# Fitting a nanobody to an archaeal SUI1 homolog

The surface this nanobody covers on its target, an archaeal homolog of the translation factor SUI1, has three main parts. An N-terminal helix offers a row of hydrophobic side chains and ends in a polar patch. A second stretch mixes acidic and nonpolar residues, and a loop near the C-terminus exposes backbone groups that can form hydrogen bonds.

Target sequence: MSVEILDSILKGVFKEQQVIKIRVEKRKGHRDVTIITGFDTKDPELRKIVSELKSKLACGGTIKDDHVELQGDHRHKVKEFLIAKGFSESNILVE

Starting nanobody: EVQLVESGGGLVQPGGSLRLSCAASGVTFTTNVMGWFRQAPGKGREFVATHTSIAFNGRTNYADSVKGRFTISRDNAGNSVYLQMNSLRAEDTAVYYCLFLYIPVDRPGEPDEYWGQGTQVTVSS

Computed backbone of the complex, before any changes:
């Protein structure tokens, strides 16, 4: 691959990263729900990521129209999981 | 190690369609780009299309010469990439190569390139 084409690909991928935000909501019955925003919820890869998270964390969860929900407070474990999958820590915000 | 298997090439008349597939195995990381390059006889390898992983927002890019005719997509697991080629022309005749580009977070300017063996596409009357 030519250096010019490779450089163009690399510049493209780094310009458009979104911030992944991880927060907790309290729901009825004193239940915590972890809310993850920043993913394109239509991306077919997201289902695999969420399935792996649910398995690793032994929790329920679902993909909504504009965010992911996981049962319980898993903010730190989700961040660690995403870093292990290769996501940049600088693009992950725990609120 | 990443291994790539292409399929779907063949002989087709001008104006016809083909769908190329590339399956990646040995993938353990999500910071990648998959795509297609092509090489016609006597020419260098030419960019066709790329599809970034979810870590890079699932973006697509196309060479100007194929925009509107070719569509790149990924499967749900993200380990396979497809190239739907419509309205094929004689100048699309080439060996098409699958690319897998791993982009390490700690050294983003030093990607690892993996290439398939190629699949022949011939557009001829």
């Amino acid at each position: 691959m030519s250096v010019e084409i490779l450089d163009s690909i690399l510049k493209g991928v780094f310009k458009e990263q979104q911030v992944i935000k991880i927060r907790v909501e309290k729901r009825k019955g004193h239940r915590d729900v972890t809310i993850i925003t920043g993913f394109d919820t239509k991306d077919p890869e997201l289902r695999k990521i969420v399935s792996e998270l649910k398995s690793k964390l032994a929790c329920g969860g679902t993909i909504k129209d504009d965010h992911v929900e996981l049962q319980g407070d898993h903010r730190h474990k989700v961040k660690e999981f995403l870093i292990a999958k290769g996501f940049s820590e600088s693009n992950i915000l725990v609120e | 190690e990443v291994q790539l298997v292409e399929s779907g090439g063949g002989l087709v008349q001008p104006g016809g369609s083909l769908r190329l597939s590339c399956a990646a195995s040995g993938v353990t990381f999500t910071t990648n780009v998959m795509g297609w390059f092509r090489q016609a006889p006597g020419k260098g390898r030419e960019f066709v299309a790329t599809h970034t992983s979810i870590a890079f927002n699932g973006r697509t890019n196309y060479a100007d010469s194929v925009k509107g005719r070719f569509t790149i997509s990924r499967d749900n697991a993200g380990n396979s990439v497809y190239l739907q080629m419509n309205s094929l022309r004689a100048e699309d005749t080439a060996v098409y190569y699958c690319l897998f580009l791993y982009i390490p977070v700690d050294r983003p300017g030093e990607p690892d390139e993996y290439w398939g063996q190629g699949t022949q596409v011939t557009v001829s009357s």

All structures and binding outcomes here are computed, not measured. Residues are numbered sequentially along each chain, without an antibody numbering scheme. Each candidate is built on the parent sequence, the best design up to that point, and CDR1, CDR2 and CDR3 are the binder's three recognition loops.

## The C-terminal loop and the edges of the site

The first candidate carries Thr30Val in CDR1. The threonine rests against target Lys85 and hydrogen-bonds to its backbone through both side chain and main chain. The binder bearing Thr30Val outperforms the starting design in the prediction. Valine keeps the main-chain bond and extends its packing to target Gly86 and Phe87, suggesting that nonpolar contact is worth more here than the hydroxyl's bond. Val30 is carried forward.

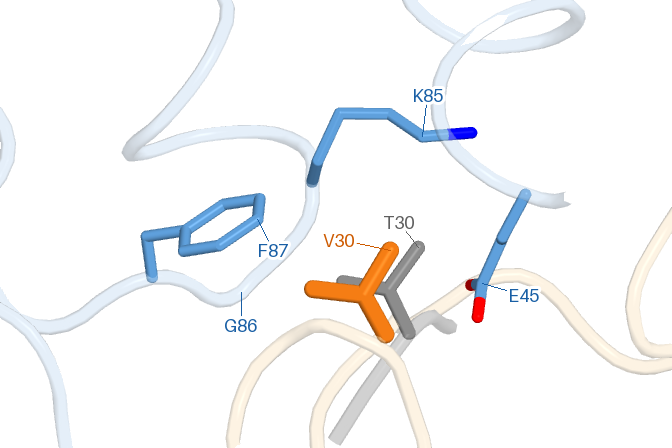
Thr30Val near target Lys85, Gly86 and Phe87, with the old side chain gray, the new one orange and target residues blue. Dashes in these pictures mark polar contacts in a single prediction; a bond that most other predictions lack is treated as absent in the text.

Next, Gly58Asn and Gly109Asn replace one glycine that grazes target Asp43 and another with no steady contact. One would expect this variant to bind far more weakly than the parent sequence. Binder Asn58 hydrogen-bonds to target Asp43, and binder Asn109 brushes target Leu10 and Phe14. These added contacts do not explain the decline.

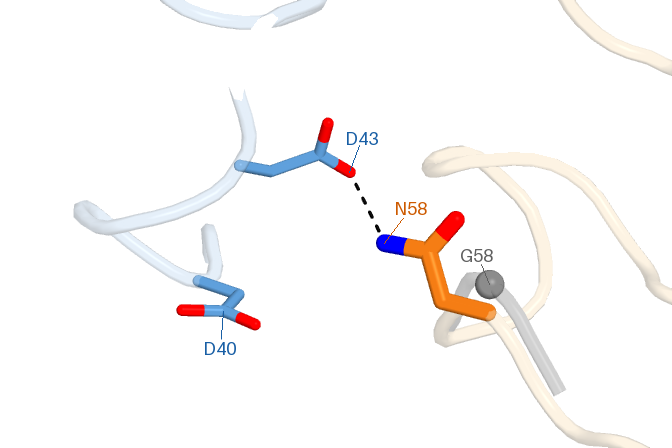
Gly58Asn beside target Asp40 and Asp43.

Thr31Tyr, Thr50Leu and Ile103Met come together. The threonines lightly touch target Gly86 and Ile9, respectively, while the isoleucine lies on target Leu10, Val13 and Phe14. Once these mutations are made, the binder is predicted to grip more loosely. Its Tyr31 hydrogen-bonds to target Ser88 and Asn91, its Leu50 meets target Ile9, and its Met103 keeps the isoleucine's partners. However, binder Val30 loses its backbone bond to target Lys85, so fitting the larger side chains may displace existing contacts.

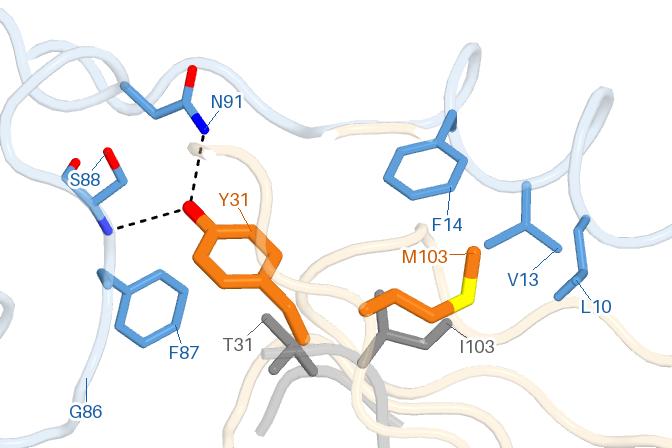
Ile103Met and Thr31Tyr with target Leu10, Val13, Phe14, Phe87, Ser88 and Asn91.

Pro104Asn, Val105Ser and Asp106Asn rewrite a stretch of CDR3 in which only the valine has a steady partner, target Ser88. The computed verdict is a gain, and all three join the parent sequence. The serine still touches target Ser88, and neither asparagine makes steady contact. Elsewhere, binder Phe29 reaches target Lys85 and binder Asn57 bonds to target Glu16, while some helix packing is lost. The benefit may come indirectly, through loop shape.

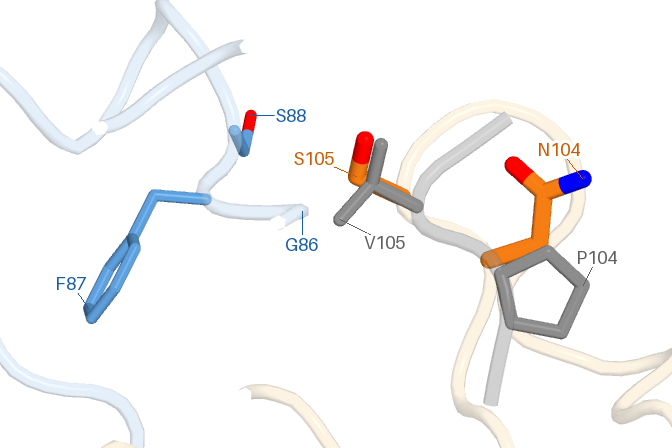
Val105Ser and Pro104Asn near target Gly86, Phe87 and Ser88.

## The N-terminal helix and the surface under CDR2

Val33Arg and Asn57Phe change a valine lying against target Ile9 and an asparagine bonded to target Glu16 and Gln18. Applied to the parent sequence, the pair strongly disfavors predicted binding. No reliable model of the complex emerges. Placing a charge against a hydrophobic helix and removing hydrogen bonds are both plausible causes.

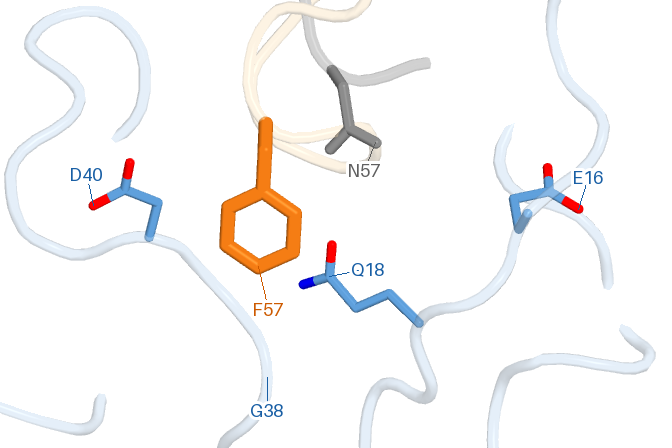
Asn57Phe with target Glu16 and Gln18.

Another candidate combines Ile54Leu, Leu101Met and Glu113Gln. The isoleucine nestles among target Phe39, Asp43, Glu45, Leu46 and Ile49. The leucine touches target Met1 and Ile9, and the glutamate also touches that methionine. This binder falls far short of the parent sequence in the modelling and cannot be placed with confidence. The mutations look mild, but in surroundings as close as those of binder position 54, even moving a methyl branch might spoil the fit.

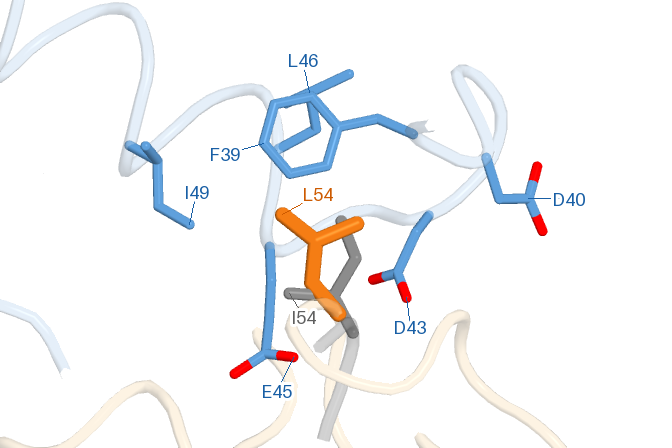
Ile54Leu among target Phe39, Asp43, Glu45, Leu46 and Ile49.

Thr28Leu, Gly58Asp and Glu113Arg alter two residues that skim target Lys85 and Asp43, respectively, and one that leans on target Met1. Much weaker binding is expected of this variant, and its position on the target is uncertain. The new aspartate could be repelled by target Asp43, though its effect cannot be separated from the other two.

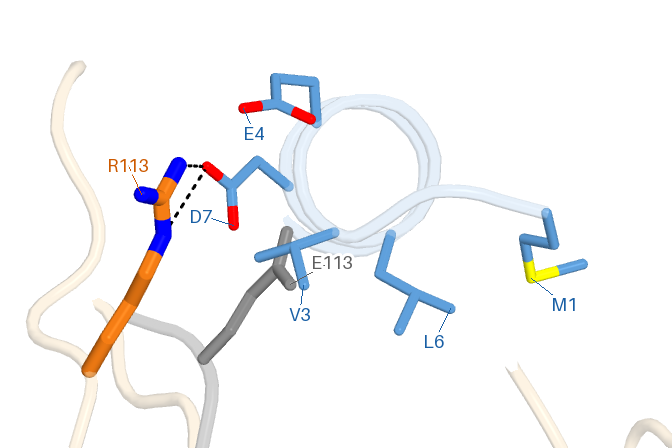
Glu113Arg with target Met1, Glu4 and Asp7.

In the Phe29Tyr, Val30Ile and Ile103Trp candidate, both original CDR1 residues contact target Lys85, the valine also meets target Phe87, and the original isoleucine sits on target Val13. With these mutations made, the modelled grip is far looser. Binder Ile30 reaches target Ile49 but loses the backbone bond to target Lys85, and binder Tyr29 keeps only glancing contact. The tryptophan lies on target Leu10 and Phe14. Extra bulk may be pushing CDR1 out of alignment.

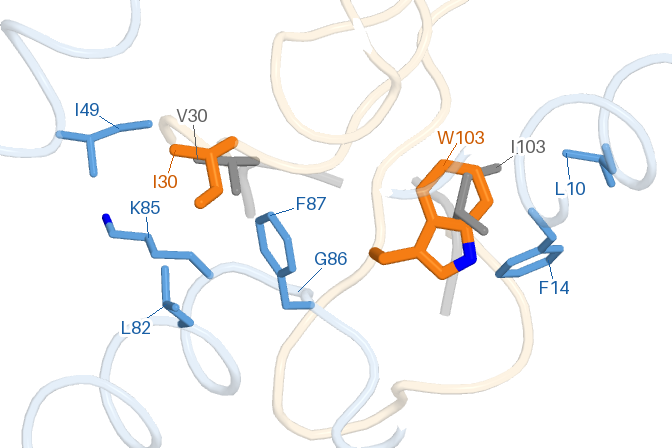
Val30Ile and Ile103Trp with target Leu10, Phe14, Ile49, Lys85 and Phe87.

Val30Asn, Ser53Met and Leu101Phe replace the valine on target Lys85 and Phe87, a serine just reaching target Glu45, and the leucine on target Met1 and Ile9. The prediction is a large loss, with no dependable pose to inspect. Asparagine may suit the valine's nonpolar niche poorly, or either larger side chain may crowd the interface.

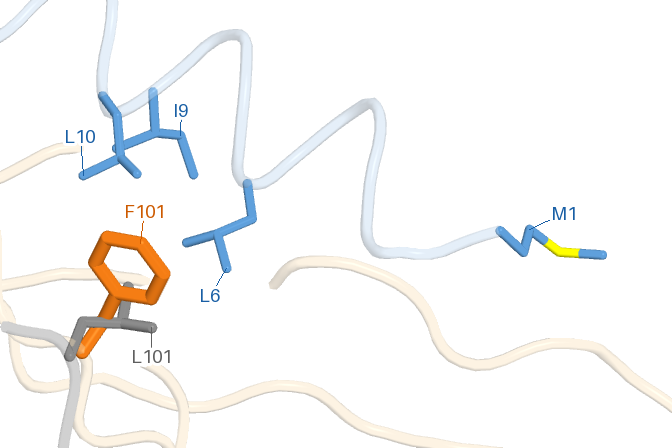
Leu101Phe with target Met1, Leu6, Ile9 and Leu10.

Asn57Gly, alone, removes the side chain that hydrogen-bonds to target Glu16 and Gln18. This mutation is predicted to disfavor binding. Glycine hardly reaches either partner, and although binder Ala55 gains a backbone bond to target Gln18, that apparently does not replace what the amide supplies to this polar patch.

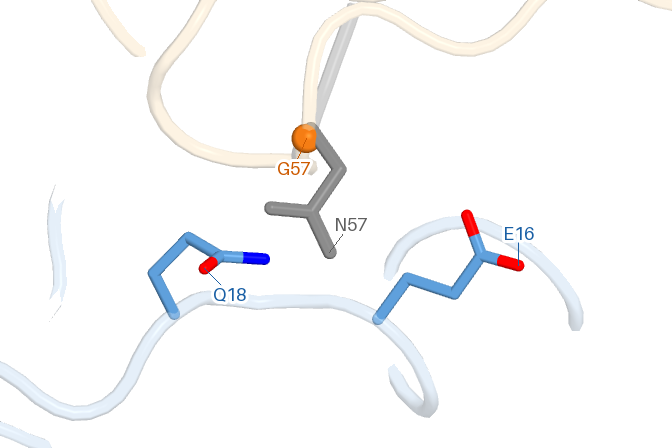
Asn57Gly beside target Glu16 and Gln18.

## CDR3 and the two ends of the helix

Tyr102Leu accompanies two reversions, Ser105Val and Asn106Asp. Of the residues replaced, only the serine has a steady contact, with target Ser88. The binder bearing all three performs like the parent sequence in the prediction and is not carried forward. Its Val105 keeps that contact, and the other two positions still lack partners. This hints that the earlier CDR3 gain did not depend on Ser105 and Asn106, although Tyr102Leu clouds the comparison.

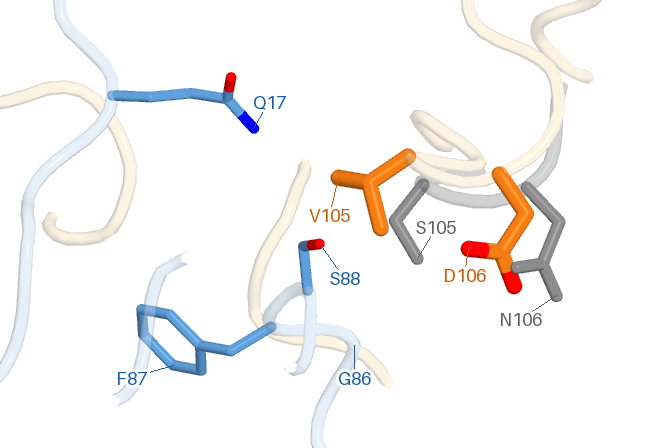
Ser105Val and Asn106Asp near target Gln17, Gly86, Phe87 and Ser88.

Phe29Glu and Phe56Leu remove two aromatic rings, the first on target Lys85 and the second on target Val13 and Gln17. One would expect far weaker binding, and no trustworthy pose is found. Glutamate could in principle pair with the lysine, but the broad packing surface of one or both rings may matter more.

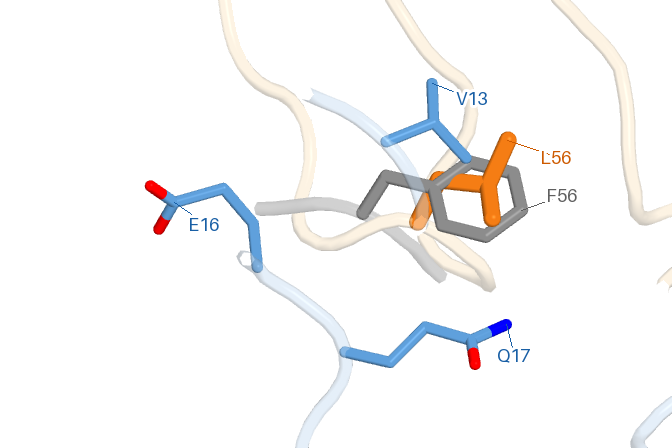
Phe56Leu with target Val13, Glu16 and Gln17.

Leu99Met and Tyr102Ser change a leucine touching target Met1 and a tyrosine with no steady partner. Once both are made, the binder is predicted to hold on more tightly, and it becomes the parent sequence. Its Met99 stays on target Met1, while its Ser102 makes no steady contact. CDR1 adds packing against target Gly86 and Phe87, and binder Leu101 shifts to target Leu6. A more flexible side chain at 99 or a smaller one at 102 may let the loops settle better.

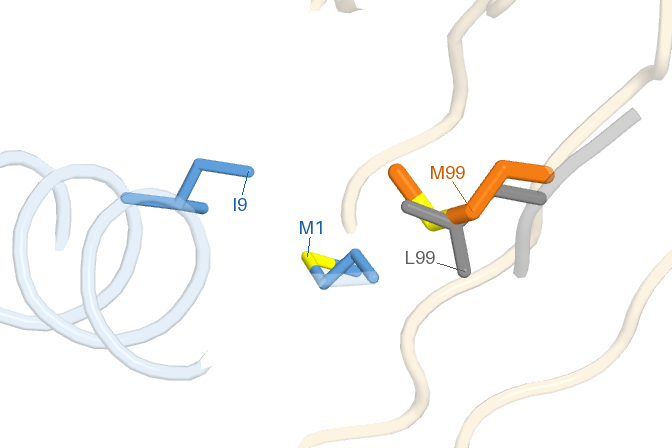
Leu99Met near target Met1 and Ile9.

## Backbone contacts around target Phe87

Asn106Pro changes a residue that, in the current parent sequence, hydrogen-bonds to target Ser88 and to the backbone of target Phe87 and Glu89. The computed result is a large loss. Proline makes no steady contact. It cannot donate hydrogen bonds and it restricts the backbone, either of which could unseat this part of CDR3.

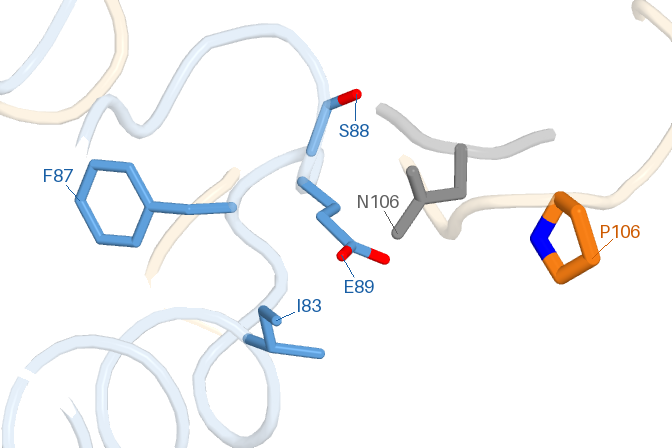
Asn106Pro near target Phe87, Ser88 and Glu89.

Phe29Leu and Gly58Ser replace the ring on target Lys85 and Gly86 and the glycine grazing target Asp43. Together they are neutral for predicted binding, so the parent sequence stays. Leucine retains the lysine contact, and serine hydrogen-bonds to the aspartate. Both mutations may be tolerated, or their effects may cancel.

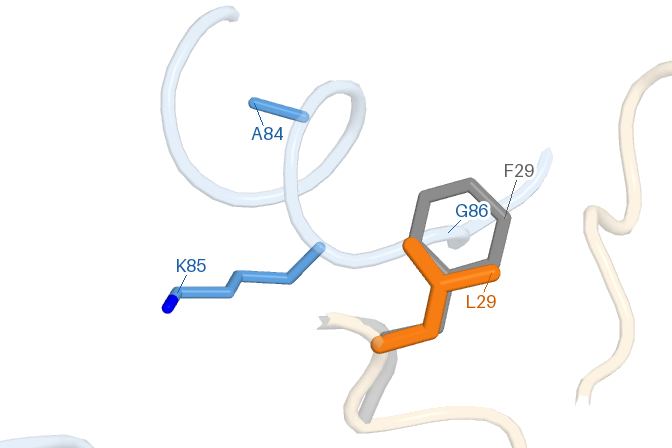
Phe29Leu beside target Ala84, Lys85 and Gly86.

Thr31Ser, Arg59His and Ser105Gly span all three loops. The threonine contacts target Gly86 and Phe87, and the arginine forms a salt bridge with target Glu16. The original serine bonds to target Gln17 and Gly86 and lies against target Phe87 and Ser88. This binder underperforms the parent sequence in the modelling. Bonds to target Gly86 survive, but histidine offers a hydrogen bond in place of the salt bridge, glycine loses the bond to target Gln17, and binder positions 31 and 105 both leave target Phe87. Any of these losses could contribute.

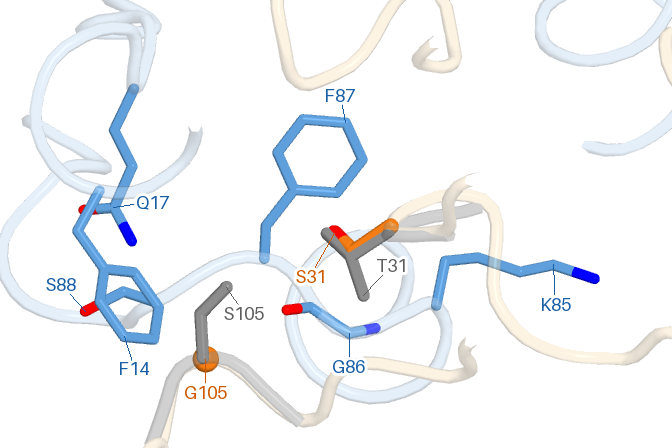
Ser105Gly and Thr31Ser with target Gln17, Lys85, Gly86, Phe87 and Ser88.

Ala55Pro changes a CDR2 residue that touches target Phe87 and shares a backbone hydrogen bond with target Gln18. The variant is expected to bind far more weakly, and it yields no confident placement. Proline lacks a backbone NH, so it may break that bond or distort the loop.

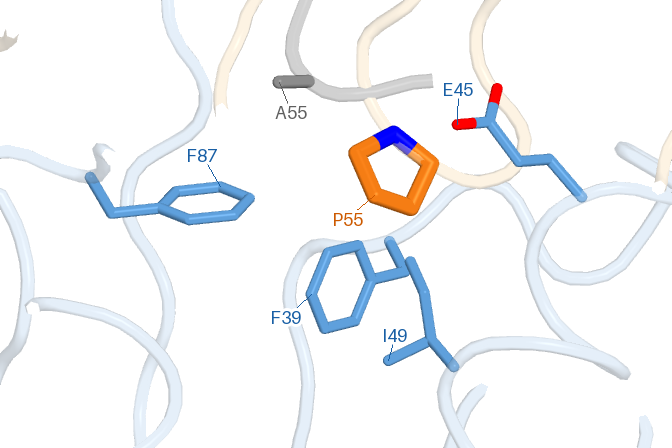
Ala55Pro laid onto the earlier design's pose, with target Phe39, Glu45, Ile49 and Phe87.

## What this target wants from a binder

The best design overall carries Thr30Val, Leu99Met, Tyr102Ser, Pro104Asn, Val105Ser and Asp106Asn. It is predicted to bind far better than the starting nanobody, with a confidently modelled interface.

Final sequence: EVQLVESGGGLVQPGGSLRLSCAASGVTFVTNVMGWFRQAPGKGREFVATHTSIAFNGRTNYADSVKGRFTISRDNAGNSVYLQMNSLRAEDTAVYYCMFLSINSNRPGEPDEYWGQGTQVTVSS

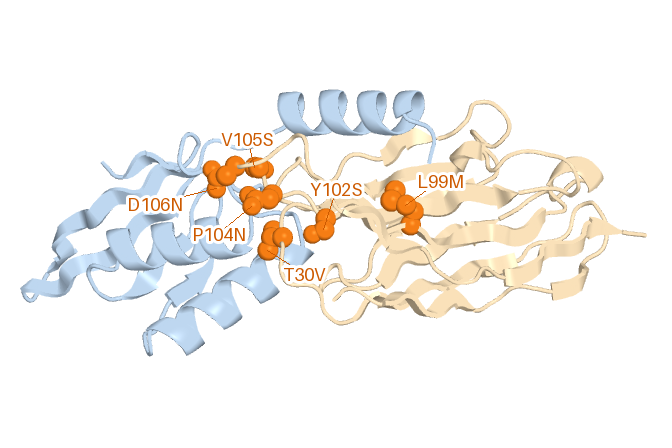
The final complex, with the target pale blue, the binder pale orange and side chains that differ from the start as orange spheres.

Along the target's N-terminal stretch, the predictions favor a largely hydrophobic cover, supplied by binder Val33, Phe37, Phe56, Met99, Leu101, Ile103 and Trp115. Binder Ile54 fills the niche by target Phe39 and Leu46. Mutations among these positions came only in combinations, so their individual requirements remain uncertain.

At the target's loop from Lys85 to Glu89, the predictions favor compact side chains that leave backbone hydrogen bonds intact. Valine at binder position 30 is the clearest case, and in the final model the binder's Thr31, Ser105 and Asn106 add polar bonds. At target Glu16 and Gln18, the favored partners are the amide of binder Asn57 and, less certainly, the positive charge of binder Arg59.

The predictions argue directly against proline at binder positions 55 and 106 and glycine at 57. Combinations that enlarge binder residues 30 or 31, or introduce new charges at the interface, also fare poorly. An added contact is no guarantee of a predicted gain, so check which existing bonds are lost to make room for it.